# Fitting a minibinder to a response regulatory domain

A tryptophan, the largest of the amino acids, sits among leucines, a proline and charged residues on one helix of our target, a response regulatory domain-containing protein from an Acidobacteriota bacterium. We start with a 65-residue minibinder. Every structure and binding effect described here comes from calculation rather than experiment.

Target sequence: MPLVRNMPPKIKIVLVMAQERRLPLLDALESCGIEVLPVCNCNEARRMLEAQPVQAVVTDAVLHDGDWRRVLEIVEQGRRRIEVVVCSRLGDPKLWLDVLEQGGYDVLVQPYQREEIKRIVEAAAARSYIRPPAQARSHKPNAARAAVAG

Starting binder: SSPYDSFTREDLVEKLKLLHEAIAEKGSQTALNFVPSIEEYLNKHRPEDKEIQDLLKGVVEVANQ

A model of the two together, with the target as the first chain:
């Protein structure tokens, strides 16, 4: 149970995208109260994901050192289930079908609509946030377990 | 002329299953946005393909929920 004036944690995401392409997404995501951790490429995404617990990844389809497939690989190497949303300039059904086939969550298509960004990213984040460690009643009656795991 | 012309029948079957799953389980807006175009394509190009039409019906049903 949250004990502090806490709602569920704000959604925090990594945005993997060259700096010049970010503004439309940043504006929309921040207006929804989403905390965005922008990085420029796959290598930075790996480092950020290792450093920050995030609920979703939003990535450009093509990056300077790889593409959305490499971002998926990086995310799959982690223990948390984190959904990946891929951004595309065009409504290309080949791209989004490939993304879904490889285990990506969805594609955002330019021109981005704020309501669509919000819905897709929040839905992706909610699936990652729900990933169980366990049902609440699976806590052992022995509290010592929780104190040790840290 | 259609973006779907480059897909084999096998691709279309697999893509319909992916579409269904994306809509039913994820509520994917992008998947929903593609439903009208793939429906139009399949009804025009494969109207007598029972397996494809059954899968398409399932996709349309979840899209309308």
């Amino acid at each position: 149970m949250p004990l502090v004036r806490n709602m569920p944690p704000k959604i925090k995401i990594v945005l993997v995208m060259a700096q010049e392409r970010r503004l439309p997404l940043l504006d929309a995501l921040e207006s929804c109260g989403i905390e965005v951790l922008p990085v420029c490429n796959c290598n930075e995404a790996r480092r950020m994901l290792e450093a920050q617990p995030v609920q979703a990844v939003v990535t450009d389809a093509v990056l300077h050192d790889g593409d959305w497939r490499r971002v998926l690989e990086i995310v799959e190497q982690g223990r948390r289930r984190i959904e990946v949303v891929v951004c595309s300039r065009l409504g290309d059904p080949k791209l989004w079908l490939d993304v879904l086939e490889q285990g990506g969550y969805d594609v955002l298509v330019q021109p981005y609509q704020r309501e669509e960004i919000k819905r897709i990213v929040e839905a992706a984040a909610a699936r990652s946030y729900i990933r169980p460690p366990a049902q609440a009643r699976s806590h052992k009656p022995n509290a010592a377990r929780a104190a040790v795991a840290g | 002329s259609s973006p779907y012309d480059s897909f084999t029948r096998e691709d279309l079957v697999e893509k319909l299953k992916l579409l269904h799953e994306a809509i039913a389980e994820k509520g994917s807006q992008t998947a929903l946005n593609f439903v009208p175009s793939i429906e139009e394509y399949l009804n025009k190009h494969r109207p007598e393909d029972k397996e494809i039409q059954d899968l398409l019906k399932g996709v349309v049903e979840v899209a309308n929920q």

Each design makes one or two substitutions in the binder and is compared with the baseline, the best design up to that point. The starting binder has no reliable placement on the target, so at first we can reason only from side-chain chemistry.

## The binder's first two helices and their loops

The first design combines F7Y, in the N-terminal loop, with L19K, in helix 1, and is predicted to be harmful. Both make a hydrophobic position more polar, but without a dependable pose neither can be tied to a lost contact. The starting binder remains the baseline.

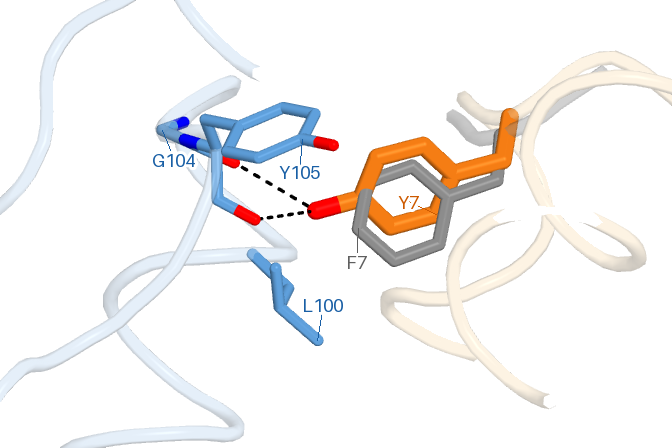
F7Y near target L100, G104 and Y105, with the old binder superposed on the new pose; in close-ups, old side chains are gray, new ones orange and target residues blue. Only one of the repeated predictions is pictured each time, with dashes for its possible hydrogen bonds; the text goes by what most predictions agree on, which may be fewer bonds.

Pairing S28K with Q29W is predicted to be harmless. The loop before helix 2 gains a positive charge and the helix gains a large ring, yet the binder's position stays uncertain. Neither is kept.

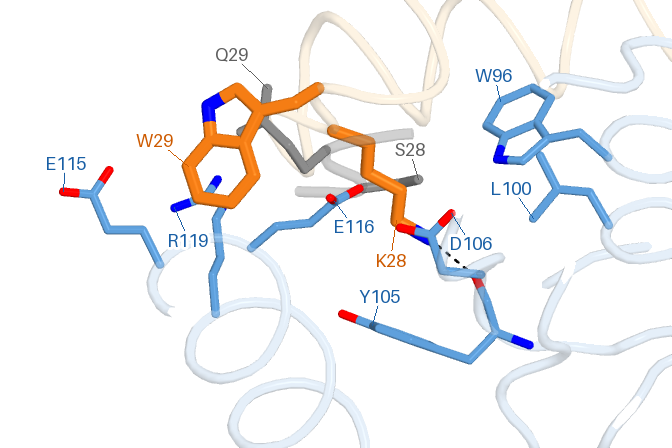
S28K and Q29W with target W96, L100, Y105, D106, E115, E116 and R119.

For A22F with K26W, the prediction is harmful. These add two aromatic rings to helix 1 and remove a charge. The extra bulk may be hard to accommodate, though no trustworthy contacts show this, and the pair is dropped.

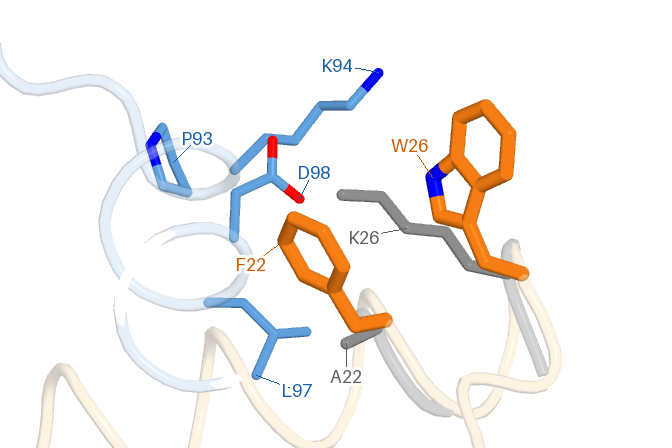
A22F and K26W near target P93, K94, L97 and D98, with the old binder superposed on the new pose.

N33S is predicted to make no real difference. Shortening this polar side chain in helix 2 leaves the docking unresolved and the baseline unchanged.

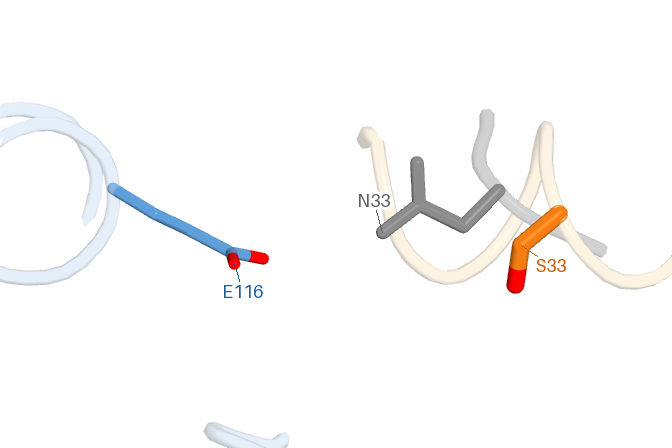
N33S beside target E116.

E25R together with K26M comes out as harmful in the prediction. One reverses a charge in helix 1, and the other removes the charge next door. Both designs that replace K26 fare worse, but each has a second substitution, so the lysine's role is unproven. We discard the pair.

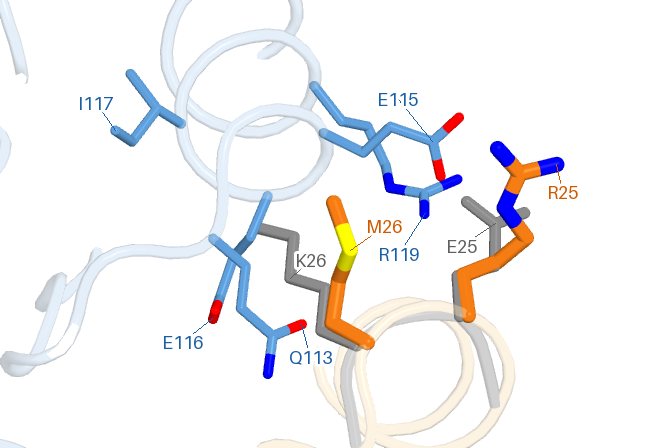
E25R and K26M near target Q113, E115, E116, I117 and R119, with the old binder superposed on the new pose.

The combination of F7W and Q29Y is predicted to be harmless. Larger aromatics in the N-terminal loop and helix 2 still yield no convincing complex, and they are not retained.

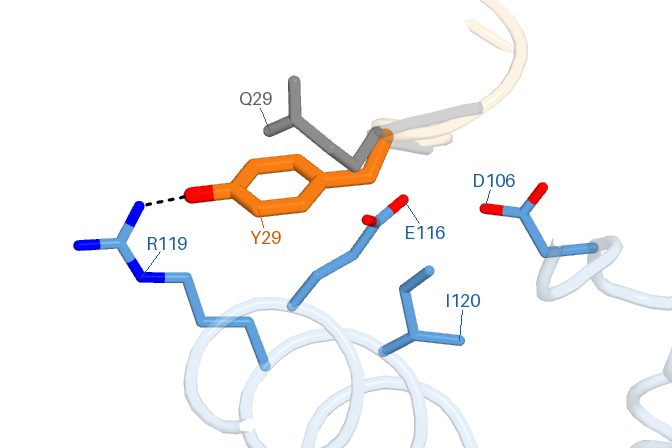
Q29Y with target D106, E116, R119 and I120.

D11E has a neutral predicted effect. It lengthens an acidic side chain in helix 1 by one carbon without settling the pose, so the aspartate stays.

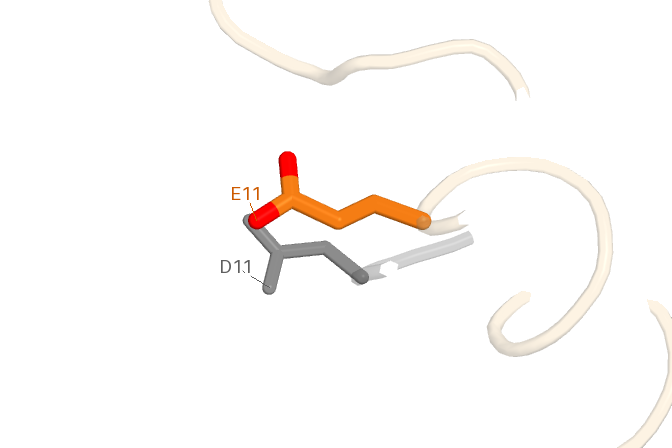
D11E, with no target residue near enough to draw.

Next come E25K and F34M, jointly predicted to be harmless. Helix 1 has a charge reversed, while helix 2 trades a ring for a flexible but still hydrophobic chain. There are no reliable contacts to compare, and neither carries forward.

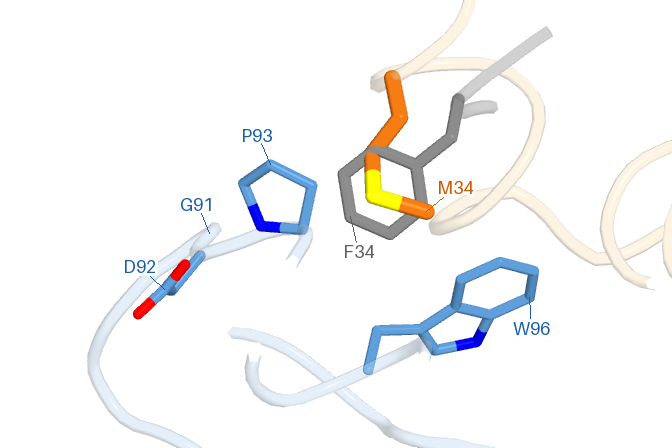
F34M with target G91, D92, P93 and W96.

With I38V, the predicted effect is negligible. Trimming one carbon from this helix 2 residue leaves the placement as doubtful as before, and we keep the isoleucine.

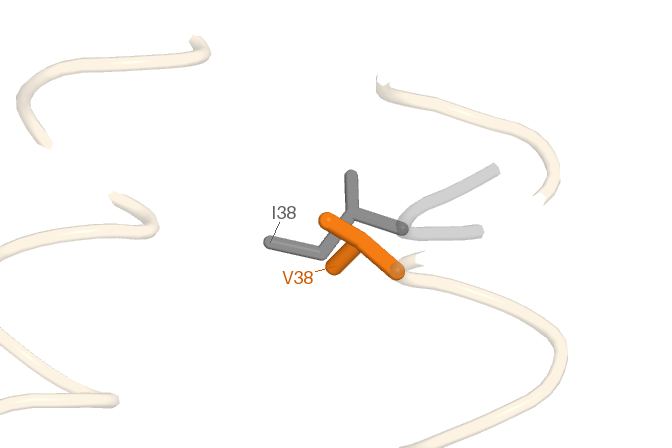
I38V, with no target residue close enough to show.

Y4R is predicted to be harmful and is set aside. It puts a long, positive side chain in place of an aromatic one in the N-terminal loop. Because it comes alone, the loss belongs to position 4, although the uncertain pose cannot tell us why.

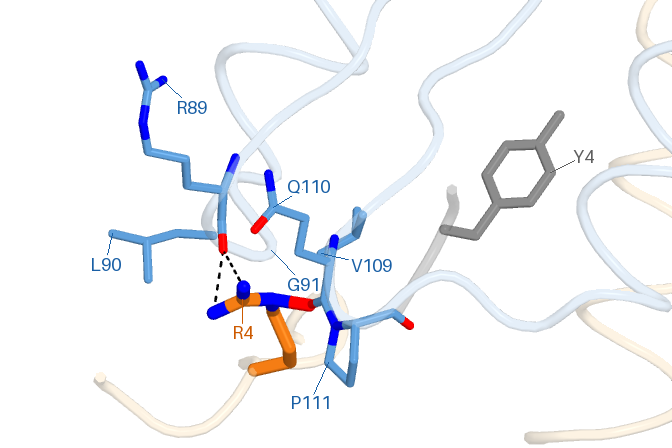
Y4R near target R89, L90, G91, V109, Q110 and P111, with the old binder superposed on the new pose.

Y4A with L18M is also predicted to be harmful. Losing the tyrosine ring is the common thread with Y4R, but the methionine in helix 1 could contribute, and again no firm contacts decide the matter. The baseline is still the starting binder.

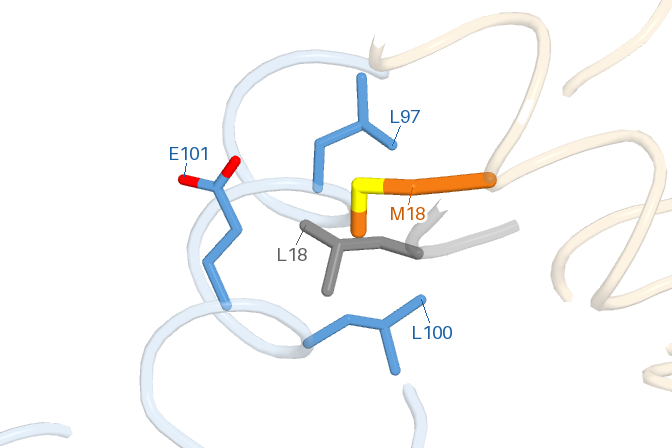
L18M with target L97, L100 and E101.

## Helix 1 and the target surface around W96 and L97

K15A is predicted to be strongly helpful. Where the lysine-bearing binder has no settled position, the new one docks with A15, in helix 1, just grazing target W96 and L97. So light a touch is unlikely to supply the gain itself. More plausibly, a long, charged lysine obstructs this hydrophobic surface, because burying a charge means stripping away its water. K15A becomes the baseline.

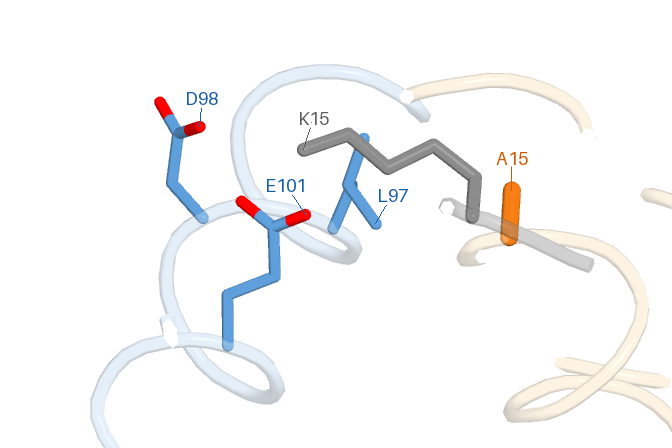
K15A with target L97, D98 and E101.

A15P with E21L is predicted to be very harmful. P15 rests against target L97 but no longer reaches W96, while position 21 has no consistent partner before or after. Elsewhere, binder D11, E14 and L18 lose their contacts with target L97, E101 and L100, respectively, as binder A22 and T30 meet W96.

Proline lacks the backbone NH that a helix needs for hydrogen bonding, so a distorted helix 1 is a likely explanation, though the substitutions are not tested separately. We stay with K15A.

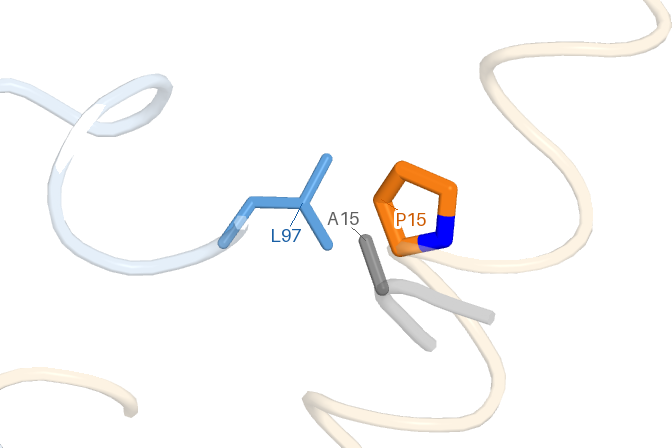
A15P beside target L97.

D11E, tried again on this baseline, is predicted to be harmless. The aspartate lies against target L97, close to the like charge of target E101. The glutamate keeps the L97 contact and forms a salt bridge with target K94. That looks like an improvement, and the contacts do not explain why none follows. Exposed salt bridges often add little because water competes for both charges. D11 stays.

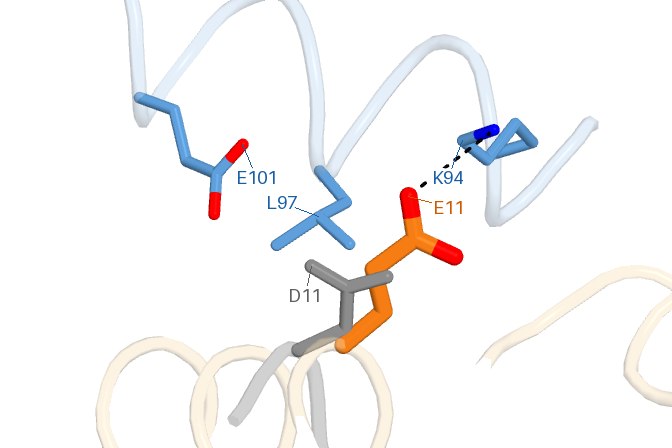
D11E with target K94, L97 and E101.

E14L and A15F together are predicted to be helpful. Binder E14 lies against target E101, one acid beside another, whereas L14 touches L97 and V148 as well as E101. F15 turns alanine's glancing contact into close packing across target P93, W96 and L97. Binder A22 and T30 also come to rest on W96, although they do so in the proline design too, so those contacts alone guarantee nothing.

Position 15 evidently has room for bulk, which suggests that lysine's problem is its charge. The gain could come from the ring, from removing the acid at 14, or from both. The pair forms the new baseline.

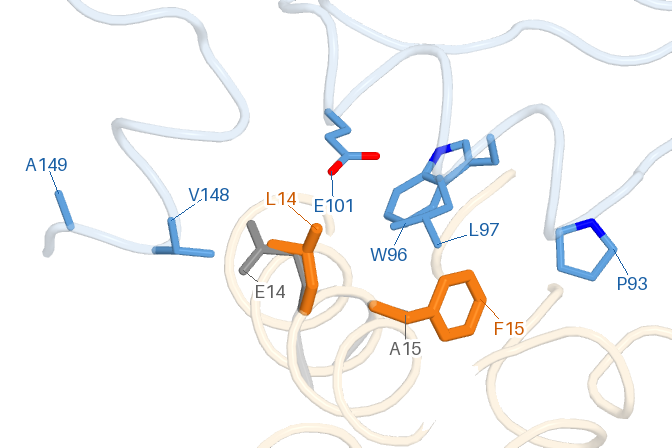
E14L and A15F with target P93, W96, L97, E101, V148 and A149.

For L14A, the prediction is harmless. The alanine gives up leucine's contacts with target L97, E101 and V148 and touches R145 instead. Leucine's packing therefore seems dispensable. This points toward F15 as a source of the previous gain, but alanine also lacks the original negative charge, so that explanation remains open. The baseline keeps L14.

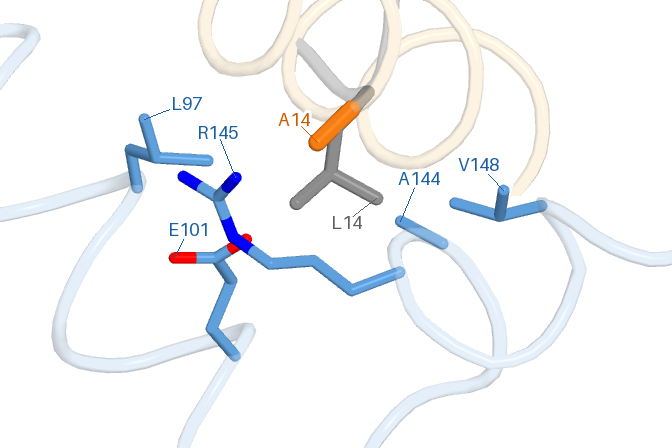
L14A with target L97, E101, A144, R145 and V148.

## The N-terminal loop and helix 2

F7W with F34G is predicted to be severely harmful. In the loop, W7 covers the same target residues as F7: P93, K94 and L97. In helix 2, F34 lies over target G91, D92, P93 and W96, and glycine keeps no lasting contact at all.

F34G is the likelier cause, since glycine removes a hydrophobic cover and tends to loosen helices. The earlier tolerance of designs containing F7W or the still hydrophobic F34M fits this reading, but those had uncertain poses, and neither substitution is isolated here. Both are rejected.

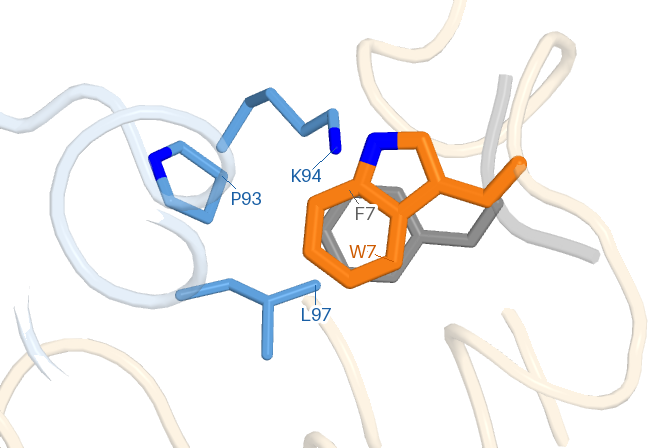
F7W with target P93, K94 and L97.

Q29R is predicted to leave binding essentially unchanged. At the start of helix 2, the glutamine touches target E116, and the arginine extends to Q113 as well. Despite the opposite charges, no salt bridge with E116 appears. This position may be an exposed edge where side-chain identity matters little. Q29 is retained.

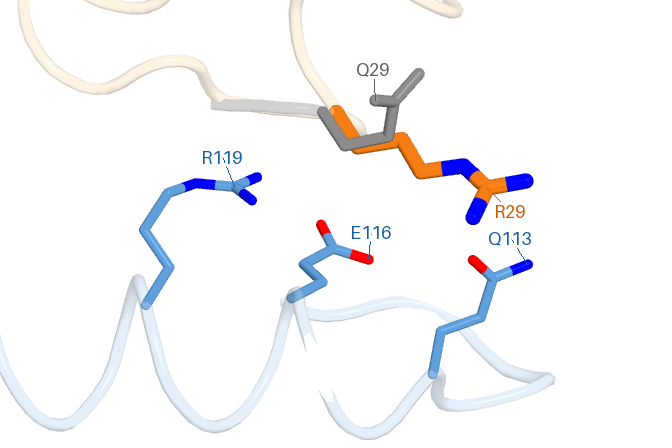
Q29R with target Q113, E116 and R119.

## What the target wants

The best design overall carries E14L and K15F, the latter reached by way of alanine. It is predicted to be far better than the starting binder, and its interface is modelled with confidence.

Final binder: SSPYDSFTREDLVLFLKLLHEAIAEKGSQTALNFVPSIEEYLNKHRPEDKEIQDLLKGVVEVANQ

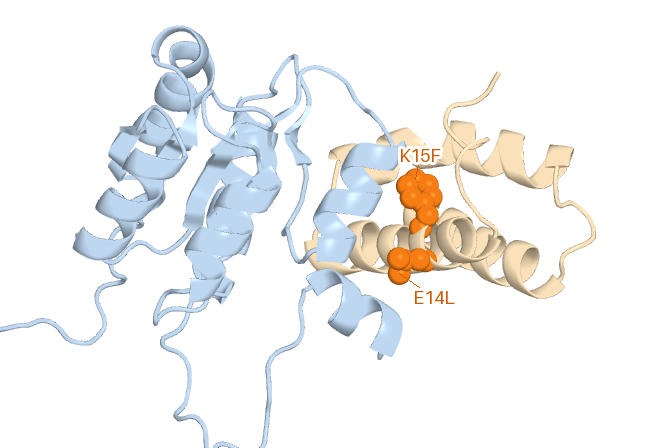
The whole final complex, with the target pale blue, the binder pale orange and side chains that differ from the start as orange spheres.

The predictions favor a hydrophobic cover over target P93, W96, L97 and L100. Binder F15 sits at its heart, with L18, L19, A22, T30, A31 and F34 also gathered around W96. From the N-terminal loop, P3, Y4 and F7 meet target P93, with F7 extending to K94 and L97.

A polar edge completes the modelled interface. Binder K26 and T30 form hydrogen bonds to the backbone of target Y105 and V107, respectively, and binder S28 bonds to target D106. The backbone of binder K26 and G27 engages target R119. These contacts are seen in the model, but their individual worth is untested.

Above all, the predictions favor a nonpolar, helix-compatible residue at binder position 15: alanine suffices, and phenylalanine appears in the best design. Position 14 accepts leucine or alanine. More tentatively, they favor keeping aromatics at 4 and 7, a large hydrophobic side chain at 34 and lysine at 26. They argue against lysine at 15 and arginine at 4, and probably against proline at 15 and glycine at 34. Adjusting the polar side chains at 11 and 29 brings no predicted gain.